The target was a phosphopantetheine attachment site from Flavobacteriaceae, possibly one domain of a larger protein. Its binding site spanned helices and loops, with exposed hydrophobic side chains alongside serines and acidic residues.

Target sequence: MKSEELSVKSHKLWSDVLSNEKINREEDFFDQGGTSLSLIELISKTKEHFSVSLKASDFEEGLSLEIYEGLILKSMNKEPQKVV

The starting design, a 69-residue minibinder: MSLREAIAEFRDVIERVERKFGPGSSYLGRIARDWLDYLEKNVDSIKNPEFTMKLIRNFIEGLEAELAR

Computed backbone of the complex, before any changes:
């Protein structure tokens, strides 16, 4: 998936979930109107649209649109884990 | 409030939801239980405690709303 396509889809998804057309890429999900209900909607729609299963522990360092896109991209470009 | 105190509150609410509705009864509850287990095992290595406590509080609010039904 191209970086621009990811950004467009992610922005749309966040806008829908937060009912807000203006998403600040660096602002925290909950400071932009997010709740636990909108978070579970985000997780469900992420699985639907990107086939990525996010966990709450994935947000340990924060949850901004920028961080979210990084998590999606990392999961989509998954490489075999090196054990050693 | 400390991260450990927030985790203890989180555990209490999760246990109350599970007693009332059964373990795994809701999507939010399943996510919350899995995350609580992670938090309790990793409390000393949490990189962003302030955001983690914010996230916990939002989960608690949602779970308390389920209990109010």
């Amino acid at each position: 998936m191209k970086s621009e396509e990811l950004s467009v889809k992610s922005h749309k998804l966040w806008s829908d979930v937060l009912s807000n057309e203006k998403i600040n890429r660096e602002e925290d999900f909950f400071d932009q109107g997010g709740t636990s209900l909108s978070l579970i909607e985000l997780i469900s729609k992420t699985k639907e649209h990107f086939s990525v299963s996010l966990k709450a522990s994935d947000f340990e360092e924060g949850l901004s649109l920028e961080i979210y896109e990084g998590l999606i991209l990392k999961s989509m470009n998954k490489e075999p884990q090196k054990v050693v | 409030m400390s991260l450990r105190e927030a985790i203890a509150e989180f555990r209490d609410v999760i246990e109350r939801v599970e007693r009332k509705f059964g373990p795994g009864s809701s999507y939010l509850g399943r996510i919350a239980r899995d995350w609580l287990d992670y938090l309790e095992k990793n409390v000393d290595s949490i990189k962003n405690p302030e955001f983690t406590m914010k996230l916990i509080r939002n989960f608690i609010e949602g779970l308390e709303a389920e209990l109010a039904r």

All structures and binding outcomes here were computed rather than measured. Each variant was made from the best design so far, called the baseline.

## Variant 1: S45Y and K47H

Owing to S45Y and K47H, the predicted complex weakened sharply, leaving no reliable pose. In this binder loop, S45 had only grazed target E60, while K47 formed a salt bridge with target E61. Losing that charge pairing was a plausible cause.

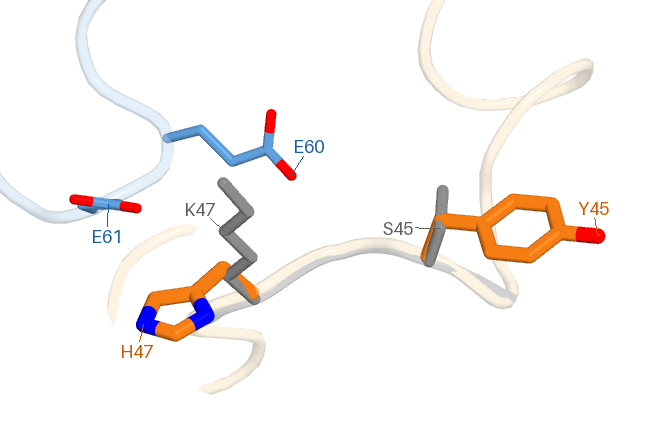
K47H and S45Y on the earlier pose, with old side chains gray, new ones orange and target E60 and E61 blue. Each close-up shows one of several predicted models, with close polar atoms joined by dashes; the description keeps to bonds found in a majority of the models.

## Variant 2: N48R and L55R

The N48R and L55R variant was a far weaker predicted binder than the baseline, with uncertain placement. Loop residue N48 had hydrogen-bonded to the backbone of target E61, and L55 in helix 3 had rested on target F30, a hydrophobic spot that probably disfavored arginine.

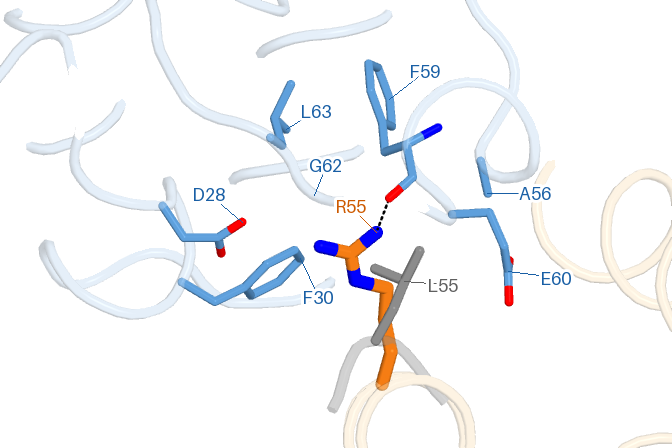
L55R near target F30, A56 and F59.

## Variant 3: Y38F and F51M

Y38F and F51M rendered predicted binding far less potent, and no clear pose emerged. The helix 2 swap removed the hydroxyl from Y38, which had hydrogen-bonded to target E60. In helix 3, flexible methionine may have poorly replaced a ring nestled against target F30, F59 and L63.

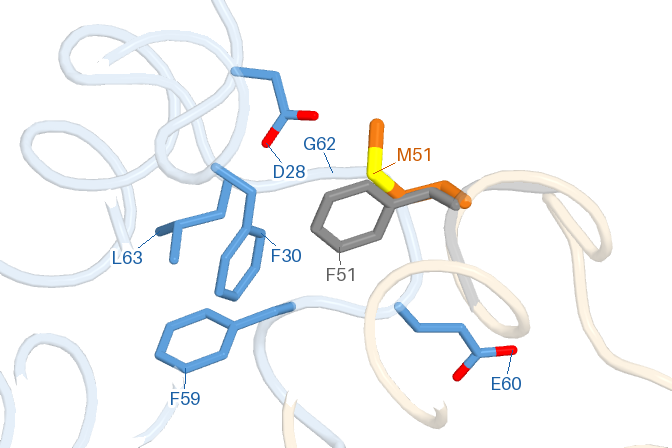
F51M on the earlier pose, among target F30, F59 and L63.

## Variant 4: F51K and G62Q

The predicted affinity conferred by F51K and G62Q trailed the baseline's by far, without a dependable pose. Binder G62 in helix 3 had only skimmed target S36. Putting a charge in F51's largely hydrophobic seat seemed the likelier problem.

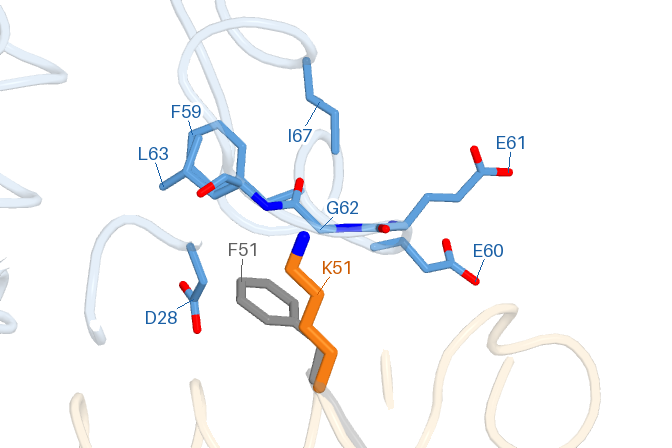
F51K on the earlier pose, near target D28, F59 and L63.

## Variant 5: N58H and F59Q

With N58H and F59Q in helix 3, predicted binding was weaker than the baseline's. H58 still met target F30, but the backbone hydrogen bond to target S36 disappeared. Binder position 59 left target L39 for S36, giving up a hydrophobic contact that polar glutamine probably could not replace.

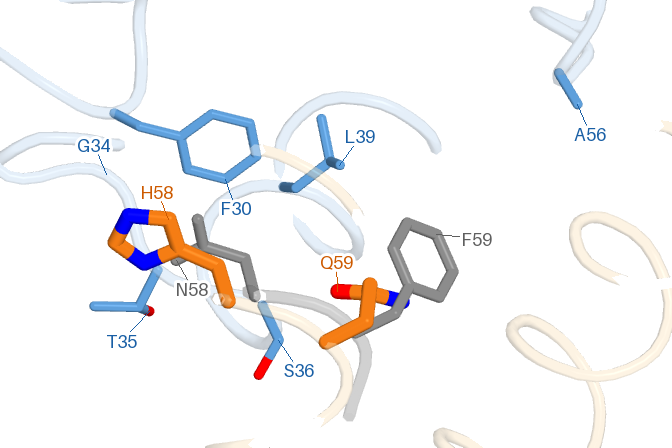
N58H and F59Q beside target F30, S36 and L39.

## Variant 6: F51M and L55D

Owing to F51M and L55D, the modelled complex weakened greatly. Both positions lost target F30 as the binder shifted: M51 found no lasting partner, and D55 just reached target I40. Removing a ring and adding a charge likely broke up the hydrophobic patch.

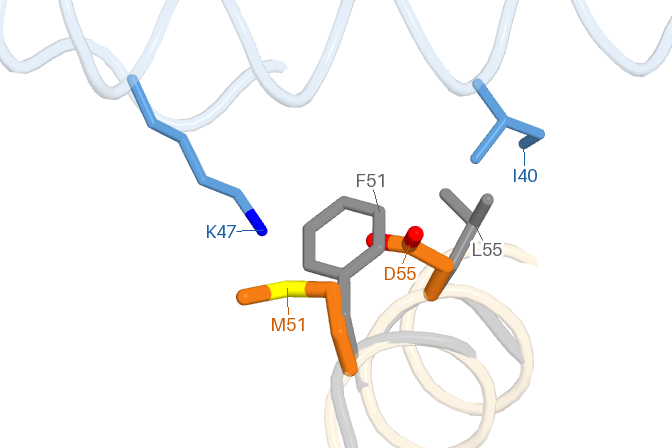
F51M and L55D near target I40 and K47, with the old binder laid onto the new pose.

## Variant 7: Y38W and N58H

The Y38W and N58H variant was a stronger predicted binder and became the baseline. W38 lay against target S57 without tyrosine's hydrogen bond to target E60, while H58 kept its contact with target F30 and backbone bond to target S36. Larger ring surfaces may have helped, though the contacts did not explain the gain.

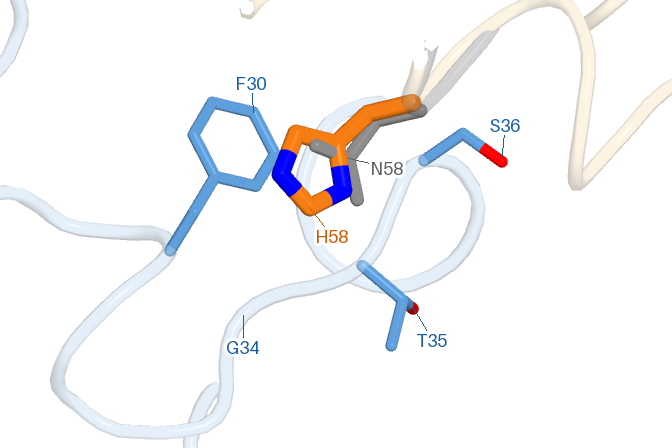
N58H beside target F30 and S36.

## Variant 8: D34S and F59I

D34S and F59I rendered the binder less potent in predicted binding. Position 34 in helix 2 lost a faint contact with target K55. I59 still reached target L39, but neighboring H58 lost its backbone bond to target S36, suggesting that isoleucine fitted differently from phenylalanine.

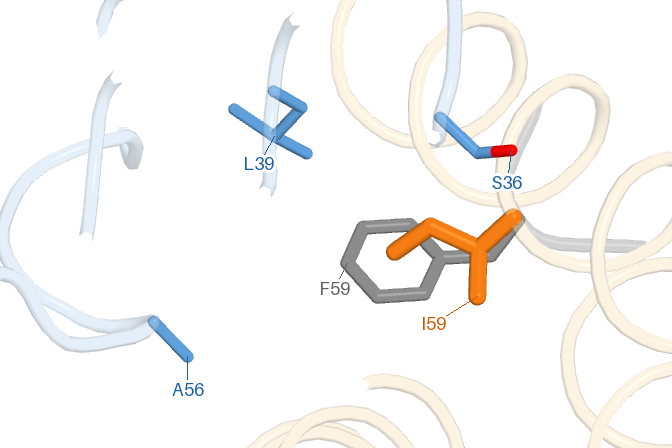
F59I near target S36, L39 and A56.

## Variant 9: P23I and W35Y

The predicted affinity conferred by P23I and W35Y exceeded the baseline's, and both swaps were kept. Loop position 23 had no regular target partner either way. Y35 in helix 2 covered target A56 and S57, as tryptophan had. The binder may have settled more snugly, since its F59 reached target A56 and its N48 regained a bond to the backbone of target E61.

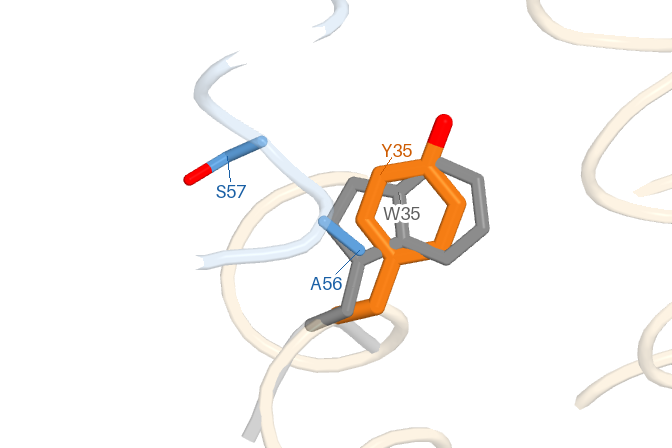
W35Y beside target A56 and S57.

## Variant 10: L28N and D34L

With L28N and D34L in helix 2, predicted binding was far weaker than the baseline's. L28 had leaned on target I40, whereas N28 only brushed target L37 and I40, probably too polar for that surface. Position 34 lost its light touch on target K55.

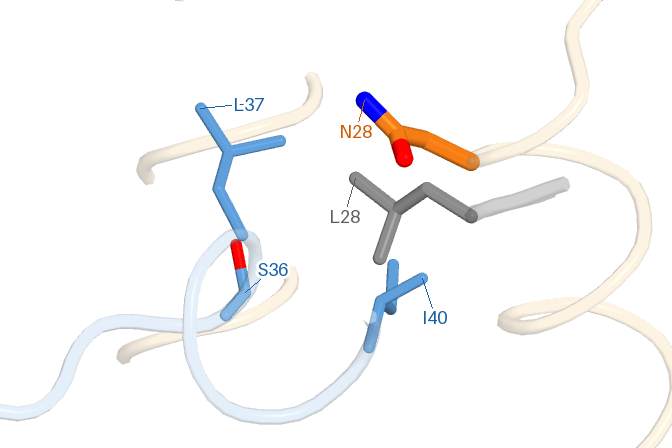
L28N near target L37 and I40.

## Variant 11: K47E and K54D

Owing to K47E and K54D, the predicted complex weakened drastically and had no trustworthy pose. K47 had sat against target E60, and K54 in helix 3 had formed salt bridges with target D28 and D31. Reversing both charges likely turned attraction into repulsion.

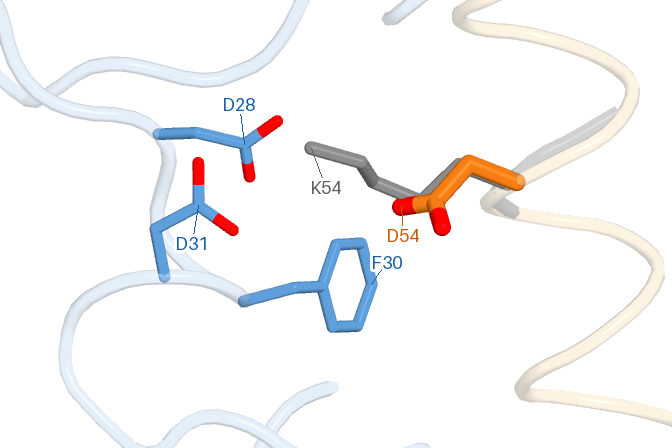
K54D on the earlier pose, near target D28, F30 and D31.

## Variant 12: W38N and H58L

The W38N and H58L variant, set against the baseline, was a much weaker predicted binder that could not be placed reliably. W38 had covered target S57 and E60, and H58 had met target F30 and S36. Losing both rings may have removed too much packing surface.

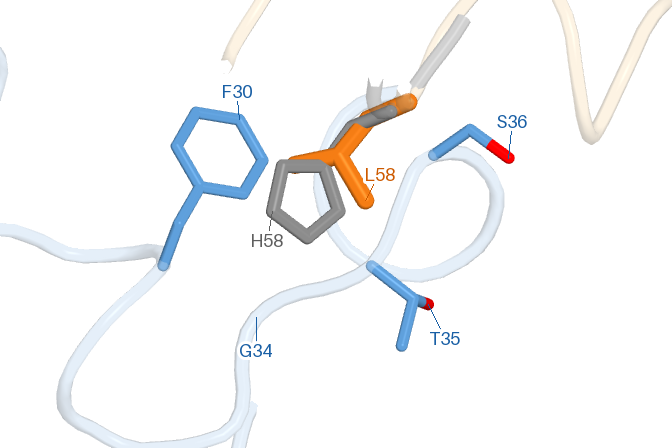
H58L near target F30 and S36.

## Variant 13: A6L and Y27D

A6L and Y27D rendered predicted binding more potent, giving a new baseline. Position 6 in helix 1 stayed off the interface, and D27 in helix 2 merely grazed target I40, where tyrosine had packed. These contacts left the improvement unexplained.

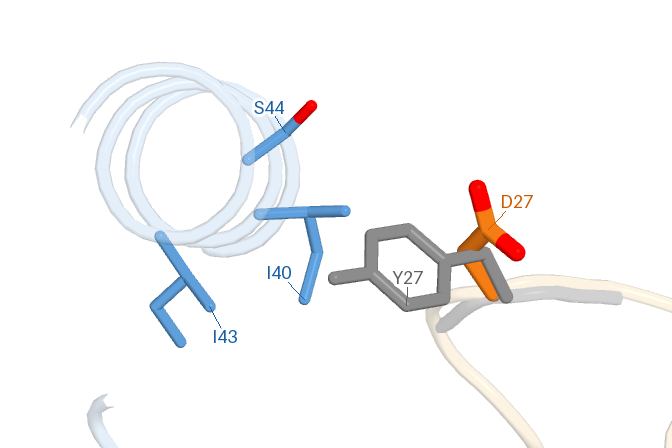
Y27D near target I40, I43 and S44.

## Variant 14: Y35E and W38N

The predicted affinity conferred by Y35E and W38N fell far below the baseline's. E35 kept target A56 and hydrogen-bonded to the backbone of target S57, but N38 hardly reached S57 and lost target E60. The new bond apparently could not replace aromatic packing.

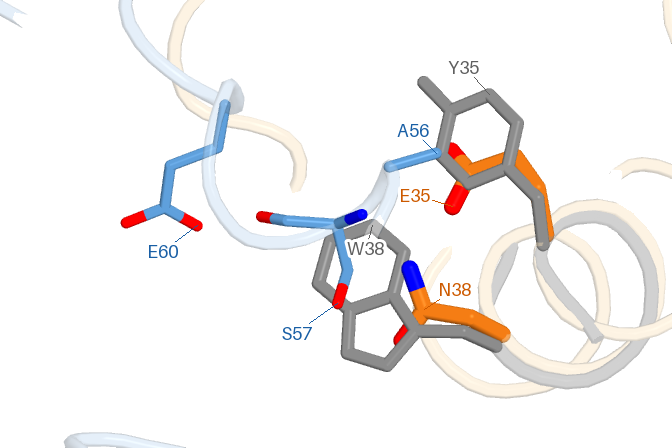
Y35E and W38N beside target A56, S57 and E60.

## Variant 15: Y35V and W38K

With Y35V and W38K in place, predicted binding was much weaker than the baseline's. V35 retained only target A56, and K38 only target S57. Lysine made no salt bridge with nearby target E60, suggesting that this stretch rewarded broad rings more than charge.

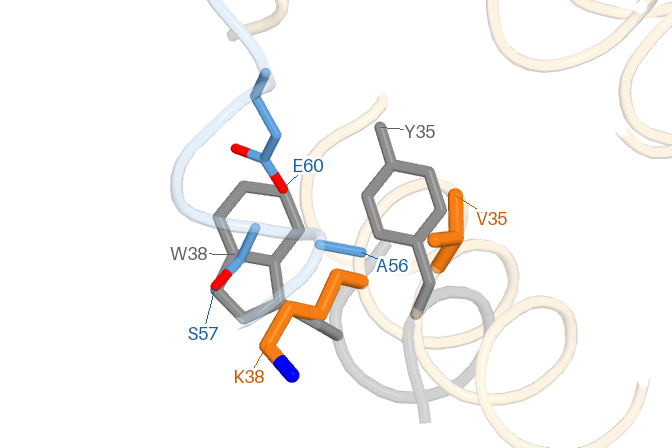
Y35V and W38K beside target A56, S57 and E60.

## Variant 16: I46N and L55Y

Owing to I46N and L55Y, the modelled complex weakened severely. Loop position 46 lost a marginal contact with target E60. Y55 added contacts with target L39, A56 and F59, including a hydrogen bond to the A56 backbone. Yet binder F51 and K54 both lost target F30, so the bulkier tyrosine may have crowded its neighbors.

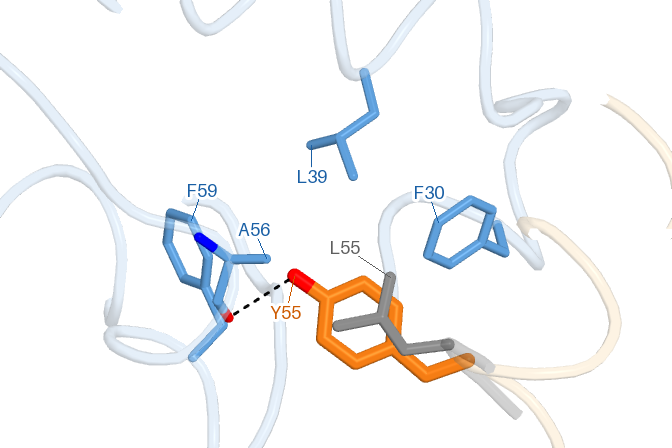
L55Y among target F30, L39, A56 and F59.

## Variant 17: F51Y and F59M

The F51Y and F59M variant was predicted to bind about as well as the baseline and was not kept. Y51 gained a hydrogen bond to target D28 but lost target F30 and L63, while M59 only skimmed target L39 and A56. Gains and losses may have cancelled.

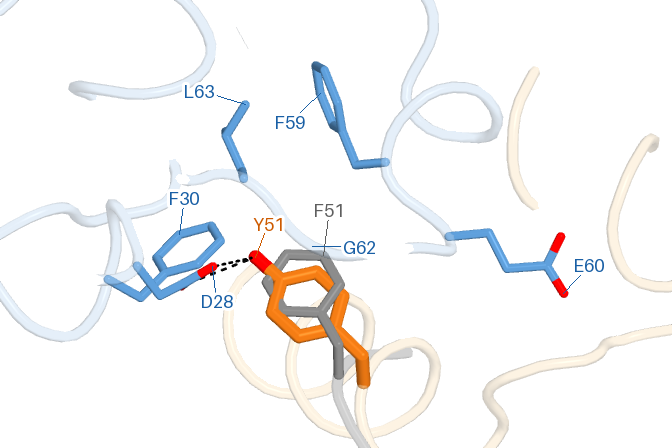
F51Y near target D28, F30 and F59.

## Variant 18: L28P and F51R

L28P and F51R rendered predicted binding far less potent. R51 formed a salt bridge with target D28 but left target F30 and L63, and binder K54 lost its own bridge to D28, perhaps through competition. P28 still touched target I40, though proline may have strained helix 2.

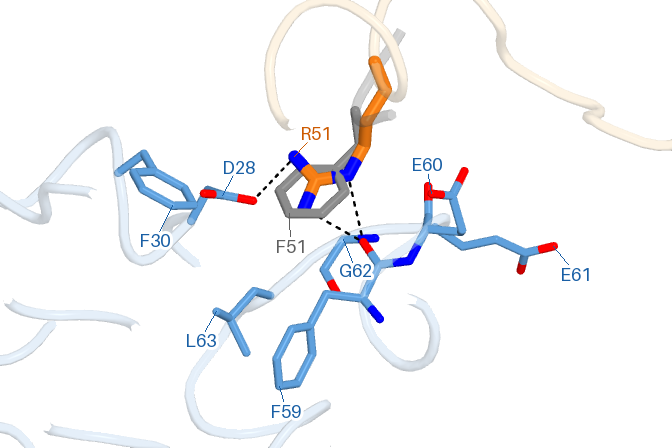
F51R near target D28, F59 and E60.

## Variant 19: D34I and K54A

The predicted affinity conferred by D34I and K54A lagged far behind the baseline's. Alanine lost the salt bridges to target D28 and D31 and the contact with target F30. That probably mattered more than position 34's lost brush with target K55.

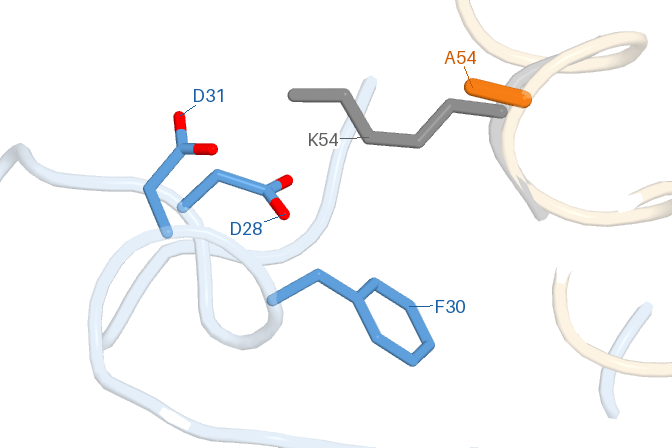
K54A near target D28, F30 and D31.

## What this target wants

The best design was variant 13, which carried A6L, P23I, Y27D, W35Y, Y38W and N58H. It was predicted to bind far better than the start, with a confidently modelled interface.

Final sequence: MSLRELIAEFRDVIERVERKFGIGSSDLGRIARDYLDWLEKNVDSIKNPEFTMKLIRHFIEGLEAELAR

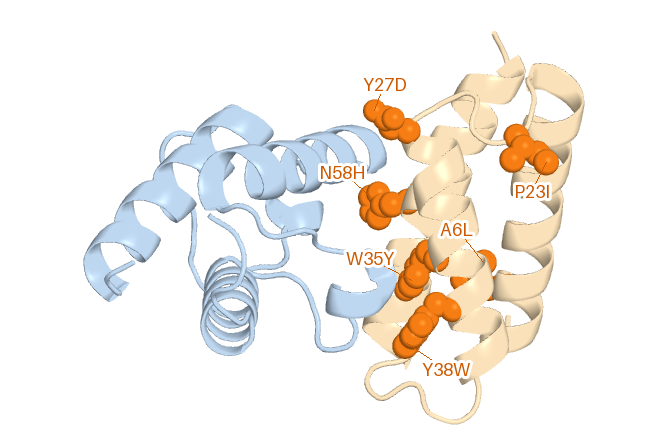
The final complex, with the target pale blue, the binder pale orange and changed side chains as orange spheres.

Because swaps came in pairs, preferences at single positions remained inferences. On binder helix 3, the predictions favored an aromatic ring at 51 and leucine at 55 against the hydrophobic patch around target F30, with histidine at 58 beside it and phenylalanine at 59 on target L39 and A56. On helix 2, they favored leucine at 28 against target I40, and tyrosine at 35 and tryptophan at 38 across target A56, S57 and E60.

Near the target's acids, they favored lysine at binder position 54 for target D28 and D31, and lysine at 47 with asparagine at 48 for target E60 and E61. They argued against removing or reversing those positive charges, placing charges at 51 or 55, stripping the rings from 35 and 38, or adding bulk at 55 at its neighbors' expense.